Mutating a nanobody against an EthD domain protein

The target was an EthD domain-containing protein from a Rhodospirillaceae bacterium, and the sequence used may cover just one domain of it. The site was a largely helical surface with a few strand and loop residues, mixing charged and hydrophobic side chains.

Target sequence: MLTLVFCLRRRPELSREEFQRYWRENHGPLMKSNMQAFDARKYQQWHTMGGPDADRIMYSRGGSDDYDGVAVVWWDDLAHFVAATGTDDGRVAGREMYKDELNFIDLENSPIFMTEVGYEATGVGGTDGADGAASL

Starting nanobody (VHH, 116 residues): EVKLVESGGGLVQPGGSLRLSCAASGSIVSSLDIGWYRQTPGKQRDLVADISVYGFLYYGDSVKGRFTISRDNTKNTVYLQMNSLKPEDTAVYYCYGLDVDDEEYWGQGTQVTVSS

Co-folded model of the target and the binder:
């Protein structure tokens, strides 16, 4: 599986709440309507959590500011993605999604990149000795 | 208003090289599906190469491996590097752009002639 990862920062005139609401309520349905044109297998929005515990984690490595969310889209592989998004319908969908991104995303500061699974481990739930311990 | 201006065409011998440029104004090139079509007299325009809004490169079958499209965002310009030119590459080459509103933009064309 190929995964497109889009790490989003909001436009400066929006609060995180306004950004996440637009993303869920406007952009999400638009992406859903274009899933067939992209031949995309799955789409998820991961909305950044706030609050003191989230802040503690965010600063635990001395890193920069967090993102407002992460969009994740799945295709079978890179060849599948390039072929599907290169069709007439896929190109129309791509331009439509780009147009809507301009409404709420600070594109210059929102990196987008392709990933694949490099390593995977499954946790074991419950007490010690069970296979499949807690996930990440 | 988006405007596309081609340059770099000319006469070249078979096996030679040319580099075409398409300078854009009125929009940034990264916001367009942008690239090159070519036309011989009496035929329809054929895709040579383009770059999607995702930045992926697409080539017509007859030019794969010989032509390279690229984009320079600092100059707001798209290039077509044409290597190993053949007489059948003789055509008028047009820069073509398609914006997020599906509006089409065409350059005026530049002649490329490959002649022994």
């Amino acid at each position: 599986m190929l995964t497109l990862v889009f790490c989003l920062r909001r436009r400066p005139e929006l609060s995180r709440e306004e950004f996440q609401r637009y993303w869920r309520e406007n952009h999400g349905p638009l992406m859903k309507s274009n899933m067939q044109a992209f031949d995309a297998r799955k789409y998820q929005q991961w909305h950044t959590m706030g609050g003191p515990d989230a802040d503690r984690i965010m600063y635990s490595r001395g890193g920069s500011d967090d993102y407002d969310g992460v969009a994740v889209v799945w295709w079978d592989d890179l060849a599948h993605f390039v072929a599907a998004t290169g069709t007439d319908d896929g190109r129309v969908a791509g331009r439509e999604m780009y147009k809507d991104e301009l409404n709420f995303i600070d594109l210059e500061n929102s990196p987008i990149f392709m990933t694949e699974v490099g390593y995977e481990a499954t946790g074991v739930g419950g007490t010690d000795g069970a296979d499949g311990a807690a996930s990440l | 208003e988006v405007k596309l201006v081609e340059s770099g065409g000319g006469l070249v011998q078979p096996g030679g090289s040319l580099r075409l440029s398409c300078a854009a104004s009125g929009s940034i090139v990264s916001s367009l599906d942008i690239g090159w079509y070519r036309q011989t007299p009496g035929k329809q325009r054929d895709l040579v190469a383009d770059i999607s809004v995702y930045g992926f490169l697409y080539y017509g079958d007859s030019v794969k491996g010989r032509f390279t499209i690229s984009r320079d965002n600092t100059k707001n310009t798209v290039y077509l590097q044409m290597n190993s030119l053949k007489p059948e590459d003789t055509a008028v080459y047009y820069c073509y752009g398609l914006d997020v509103d599906d509006e089409e933009y065409w350059g005026q064309g530049t002649q490329v002639t490959v002649s022994s």

Residues are numbered sequentially along each chain, without an antibody numbering scheme. All structures and changes in binding described here came from computation, with nothing measured in the lab. Each mutant was built on, and compared with, the best design up to that point, called the current lead. Mutations are always in the nanobody, and the target's residues are identified as such.

1. D33Y/F56S was predicted to impair binding severely. In CDR1, D33 had formed salt bridges with target R91 and R95, while F56 in CDR2 had rested against target F81 and V82. The mutant could not be placed reliably, so its contacts were unknown. Losing either the negative charge or the hydrophobic ring could have been responsible, and the starting design remained the current lead.

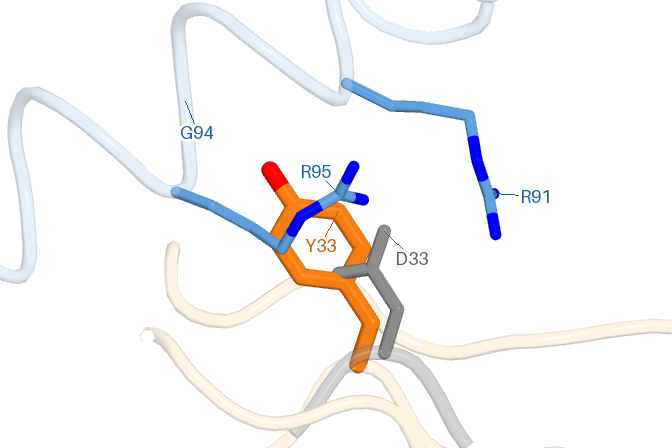
D33Y near target R91, G94 and R95, with the old side chain in gray, the new one in orange and target residues in blue. In every panel, a dashed line is a polar contact in that particular model; the discussion ignores those that don't recur across predictions.

2. S52R/F56W also ranked far lower and was dropped, again without a dependable model of the complex. S52 in CDR2 had only grazed target R91, so an arginine there may have met repulsion. Tryptophan kept position 56 aromatic but might have been too bulky beside target F81 and V82. The two explanations could not be separated.

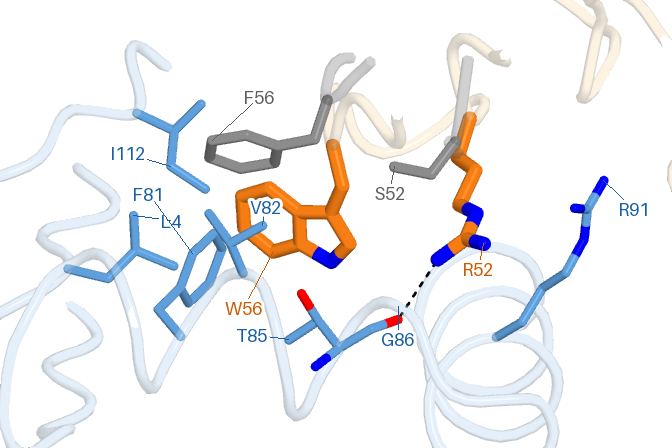
S52R and F56W with target L4, F81, V82, T85, G86, R91 and I112.

3. S31P gave a predicted gain and became the current lead. The CDR1 serine had touched target Y98, whereas the proline made no consistent contact. Its neighbor L32, however, now lay against target R95 and Y98, and V53 traded target R95 for G94. Proline restricts the backbone, so the benefit probably came indirectly, through the shape of the loop.

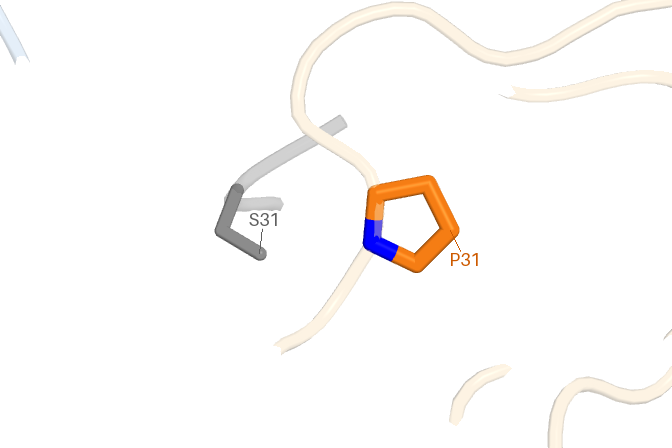
S31P, with the earlier nanobody overlaid on the new pose and no target residue near enough to draw.

4. V100G/D102I was computed to be highly unfavorable and was not kept. Both positions were in CDR3, where V100 had leaned on target Y98 and K99 and D102 had paired with target R95. Glycine removed a hydrophobic side chain and isoleucine removed a charge. Either may have mattered, but no trustworthy binding geometry emerged to show which.

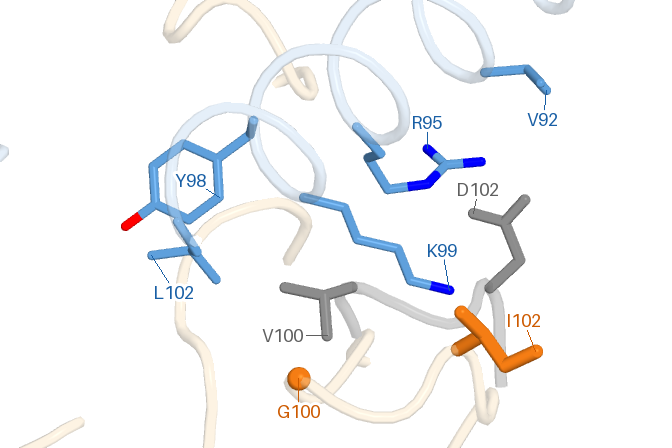
V100G and D102I overlaid on the earlier design's pose, with target V92, R95, Y98, K99 and L102.

5. Y58E/L98D produced a large predicted loss, leaving the current lead unchanged. Y58 in CDR2 had covered target V82, G86 and R91 and hydrogen-bonded to the V82 backbone, but glutamate offered only a salt bridge to R91. In CDR3, D98 retained the leucine's contact with target R95 and added a salt bridge. F56 meanwhile lost target L78 and M114. The new ion pairs looked sensible beside arginines, but apparently did not repay the lost packing and the cost of stripping water from the acids.

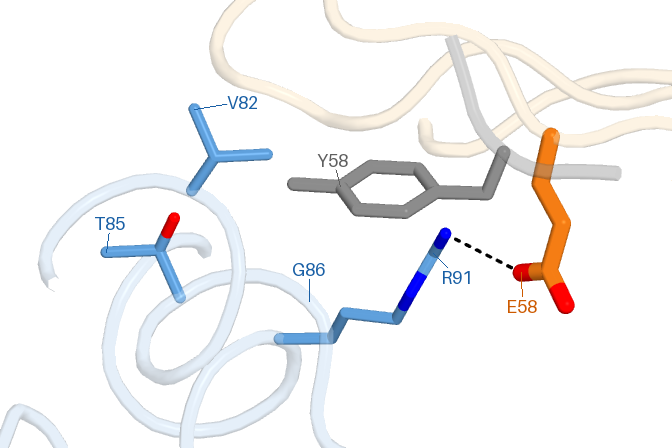
Y58E with target V82, T85, G86 and R91.

6. S30R/V53P was expected to enhance affinity and took over as the current lead. S30 in CDR1 had no lasting contact, while R30 reached target L102, despite approaching the like-charged target R11. In CDR2, P53 kept the valine's contact with target Y98 but not G94. The nanobody also shifted: Y54 left target F81 and T85 for F6 and M97, and framework L47 met target R91. A better seat for Y54 was a plausible explanation, though neither mutation could be credited alone.

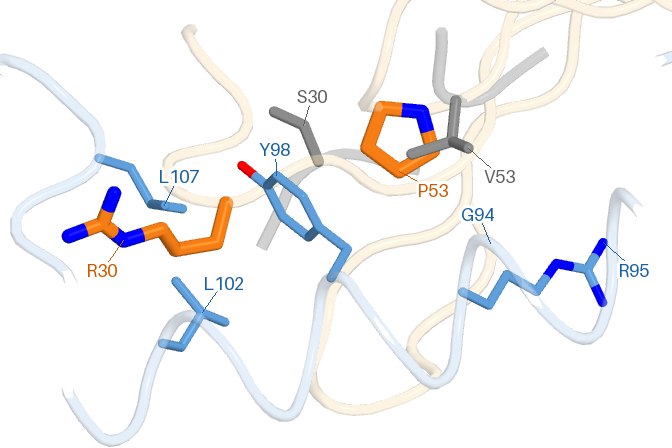
S30R and V53P with target G94, R95, Y98, L102 and L107.

7. F56R/V100Y ranked much lower, yielded no credible complex and was discarded. F56 had been sitting against target L4, F81 and T85, a mostly nonpolar patch that would be expected to suit a charged arginine poorly. V100 had touched target L102, where tyrosine may have needed more room. Every replacement of F56 so far had fared badly, although always alongside another mutation.

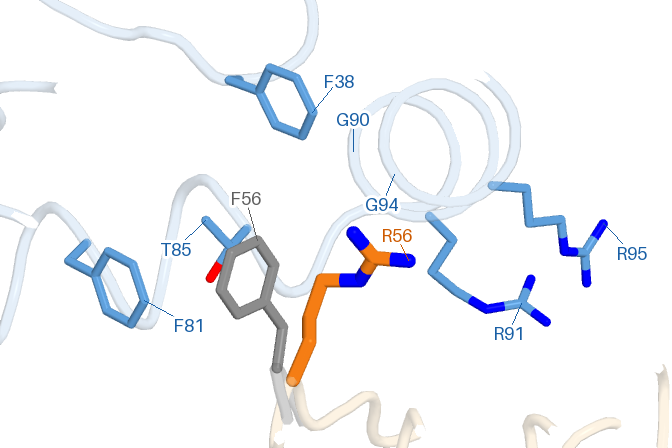
F56R overlaid on the earlier design's pose, with target F38, F81, T85, G90, R91, G94 and R95.

8. L98R was predicted to impair binding and was set aside. Like the leucine, arginine lay along target R95, but it brought the positive charges close together. The nanobody moved, Y54 returned to target F81 and T85, and the contacts of R30 with target L102 and L47 with target R91 disappeared. Repulsion was a likely contributor, although the result with L98D gave no evidence that the opposite charge would help.

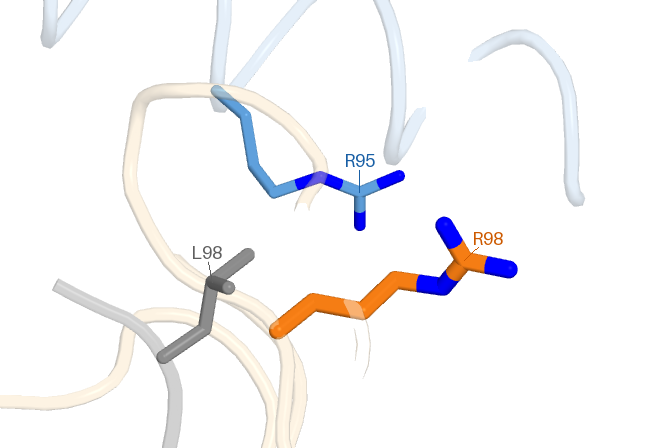
L98R beside target R95.

9. D50L/Y58W came out as a predicted loss, so the current lead stood. Leucine at CDR2 position 50 still touched target R91 but could not reproduce the aspartate's salt bridge. Tryptophan kept the tyrosine's contacts with target T87, D88 and R91 and added a hydrogen bond to D88, while losing G86. Other contacts were reshuffled, including the departure of R30 from target L102. The missing ion pair may have outweighed the new hydrogen bond, though the larger ring could also have been at fault.

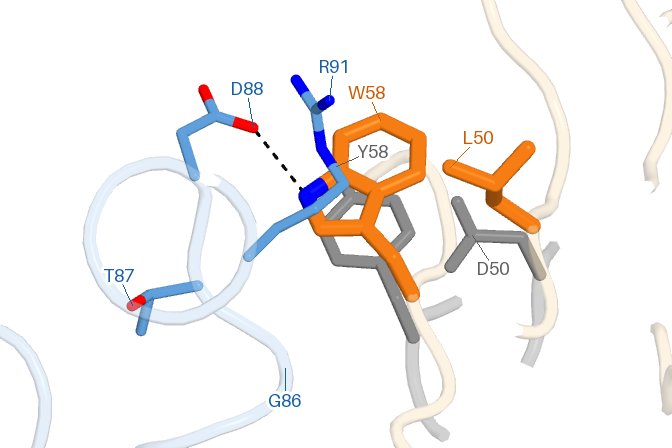
D50L and Y58W with target G86, T87, D88 and R91.

10. D33E/Y58L was expected to reduce affinity sharply and was not carried forward. Glutamate preserved the charge that D33 had presented to target R91 and R95, but with a longer reach. Leucine replaced the flat ring that had spanned target G86, T87, D88 and R91. Shape may have mattered at either position, but the mutant's placement was too uncertain to tell.

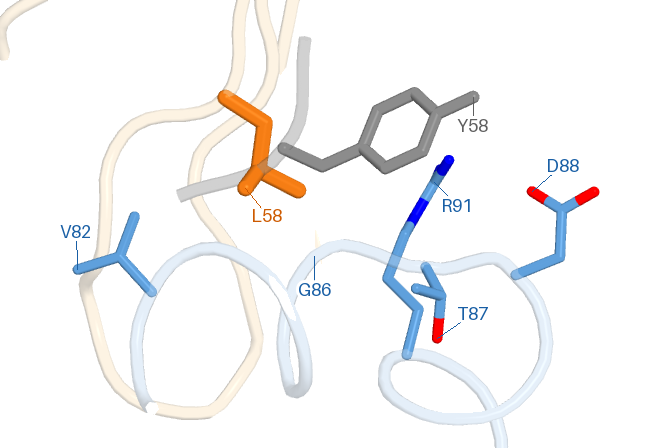
Y58L with target V82, G86, T87, D88 and R91.

11. Y54T/Y58F ranked below the current lead, which was retained. Y54 in CDR2 had nestled among target F6, G94, M97, Y98, E101 and I112, hydrogen-bonding to E101 and the Y98 backbone. The smaller threonine reached only G94 and Y98 and made neither bond. F58 preserved most of the tyrosine's contacts, apart from target G86, and the D33 salt bridge to target R91 was lost. The underfilled space at position 54 seemed the likelier cause, though it was not tested alone.

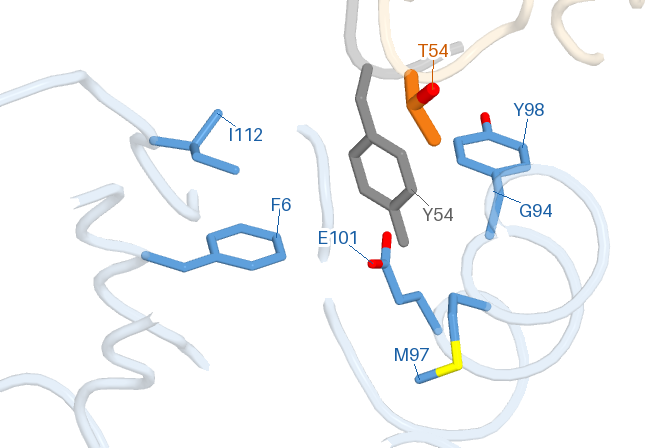
Y54T with target F6, G94, M97, Y98, E101 and I112.

12. For Y54R/V100L, the result was a large predicted loss, and neither mutation was kept. R54 formed a salt bridge with target E101 and still touched Y98 and I112, but gave up F6, G94, M97 and the backbone hydrogen bond. L100 added target Y98 to the valine's contact with L102, while D33 again lost target R91. Together with Y54T, this suggested that the spot favored a ring with a polar tip over a small or charged side chain.

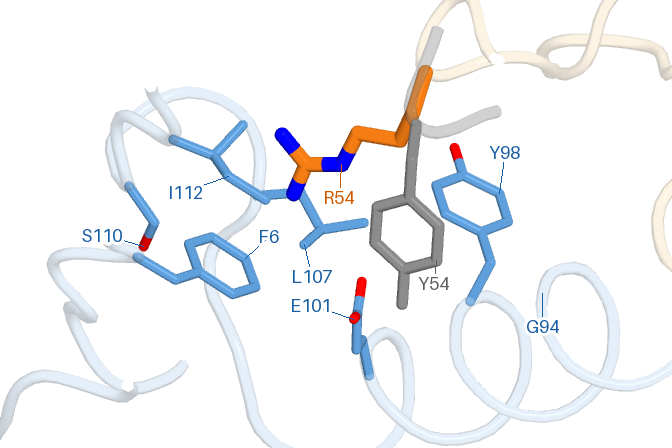
Y54R with target F6, G94, Y98, E101, L107, S110 and I112.

13. P31H/E103V was computed to be favorable, making it the current lead. Proline had only brushed target Y98, whereas histidine both lay against it and hydrogen-bonded to it. R30 moved away from target R11 and L102 to pair with E108, and the D99 backbone gained a hydrogen bond to target R95. CDR3 position 103 had no persistent contact before or after. The contacts pointed toward CDR1, but an indirect contribution from E103V remained possible.

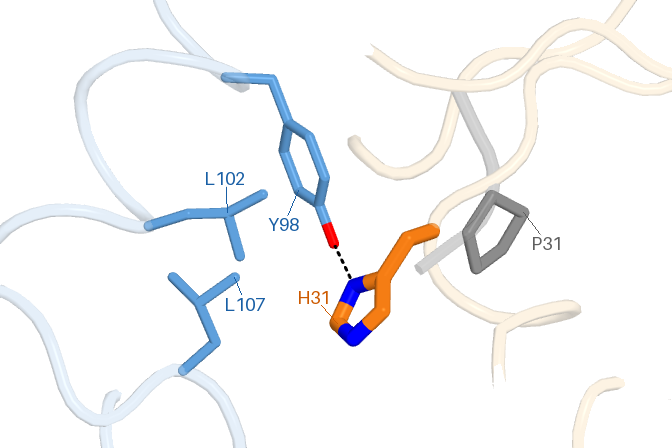
P31H with target Y98, L102 and L107.

14. P53Y/L98W was predicted to impair binding substantially and was abandoned. Y53 added target L107 to the proline's contact with Y98, and W98 stayed against target R95 as leucine had. Despite some new contacts elsewhere, H31 lost its hold on target Y98 and Y54 lost target F6. One or both of the bigger rings may have pushed neighboring residues out of position.

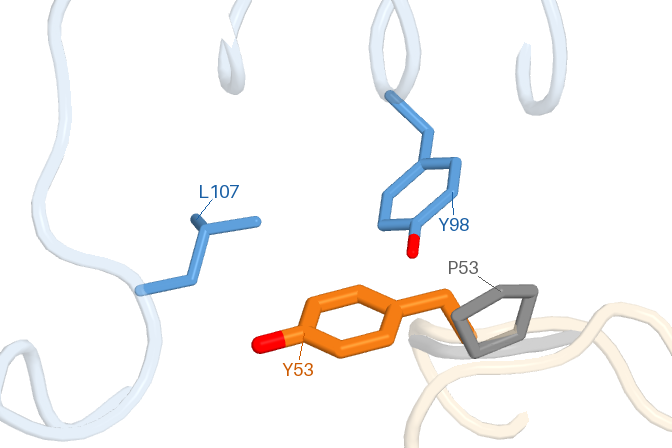
P53Y with target Y98 and L107.

15. E104T left predicted binding essentially unchanged and was not adopted. Neither glutamate nor threonine engaged the target consistently from this CDR3 position, which fitted a side chain lying outside the interface.

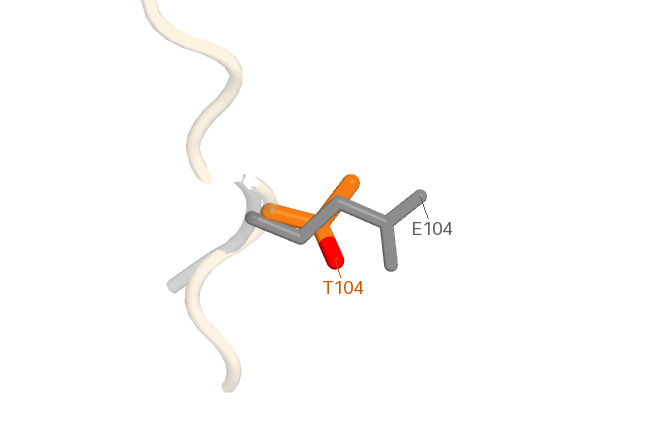
E104T, with no target residue close enough to be shown.

16. L57T ranked about level with the current lead, so leucine stayed. Both side chains only skimmed target T85 and G86. Although it sat between F56 and Y58 in CDR2, position 57 appeared to contribute little directly.

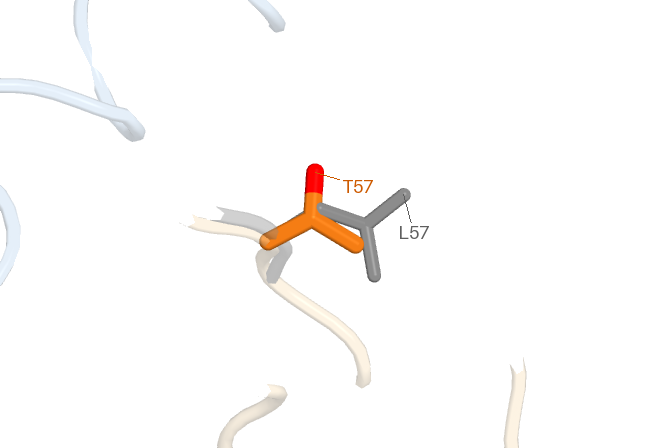
L57T, with no target residue within drawing range.

17. R30T/Y58S was computed to be strongly unfavorable and was rejected. T30 made a backbone hydrogen bond to target Y98 but lacked the arginine's salt bridge to target E108. S58 touched only target G86, where tyrosine had also covered T87 and R91. H31 and Y54 lost their hydrogen bonds to target Y98, and Y54 lost target F6. Shortening both side chains probably loosened the wider interface, though their shares were unknown.

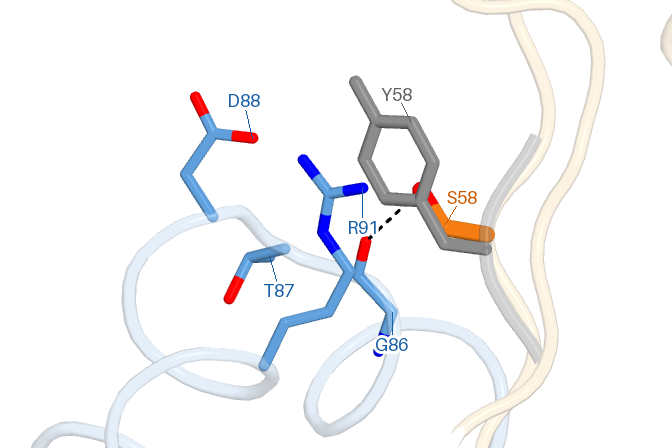
Y58S with target G86, T87, D88 and R91.

18. D50E/S52N was predicted to improve binding and became the current lead. E50 maintained the salt bridge to target R91 with a longer side chain, and N52 lightly touched target G94 where serine had no regular partner. H31 switched from target Y98 to a hydrogen bond with E108, L47 met target R91, and Y54 gained a hydrogen bond to the target M97 backbone. The mutated residues' own contacts explained little, so a subtle improvement in overall fit was a possible cause.

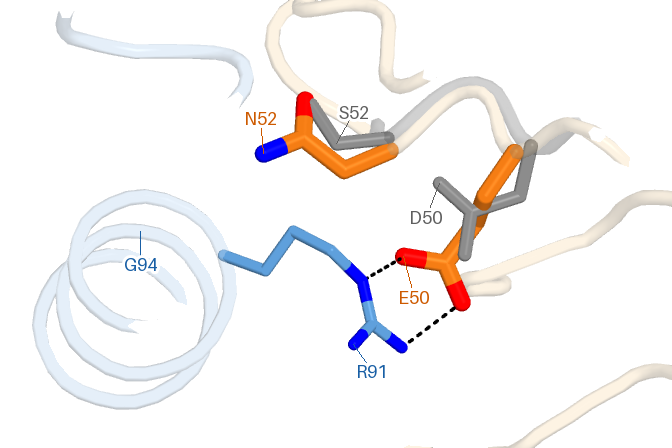
D50E and S52N with target R91 and G94.

That last mutant was the best design overall. It carried S30R/S31H/D50E/S52N/V53P/E103V relative to the start, ranked far higher, and had a confidently modelled interface.

Final nanobody: EVKLVESGGGLVQPGGSLRLSCAASGSIVRHLDIGWYRQTPGKQRDLVAEINPYGFLYYGDSVKGRFTISRDNTKNTVYLQMNSLKPEDTAVYYCYGLDVDDVEYWGQGTQVTVSS

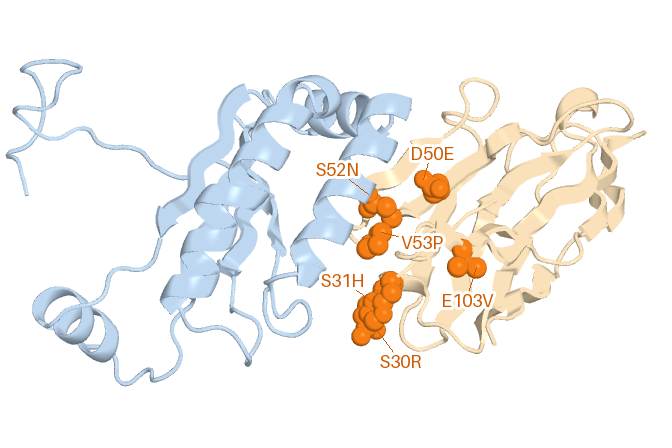
The whole final complex, with the target in pale blue, the nanobody in pale orange and side chains that differ from the start as orange spheres.

For this target, the predictions favored an aromatic CDR2 supported by well-placed charges. Y54 supplied a ring against target F6, M97, Y98 and I112, with hydrogen bonds to E101 and the nearby backbone. F56 covered target L4, F81 and T85, and Y58 lay across target G86, T87 and R91. The target's basic residues were best met by acids, with E50 at R91, D33 at R95 and D102 at R95 and K99, while target E108 was served by R30 and H31. Modest nonpolar side chains completed the fit: P53 and V100 at target Y98, L98 along target R95, and L47 against target R91.

The predictions argued against replacing those aromatics, even for a new salt bridge, and against removing the acids, putting a positive charge beside target R95, or adding bulk at positions 53, 98 and 100. Most of those warnings came from double mutants, so they were less certain for any single position. Positions 57 and 104 tolerated threonine and looked like the safest places to vary.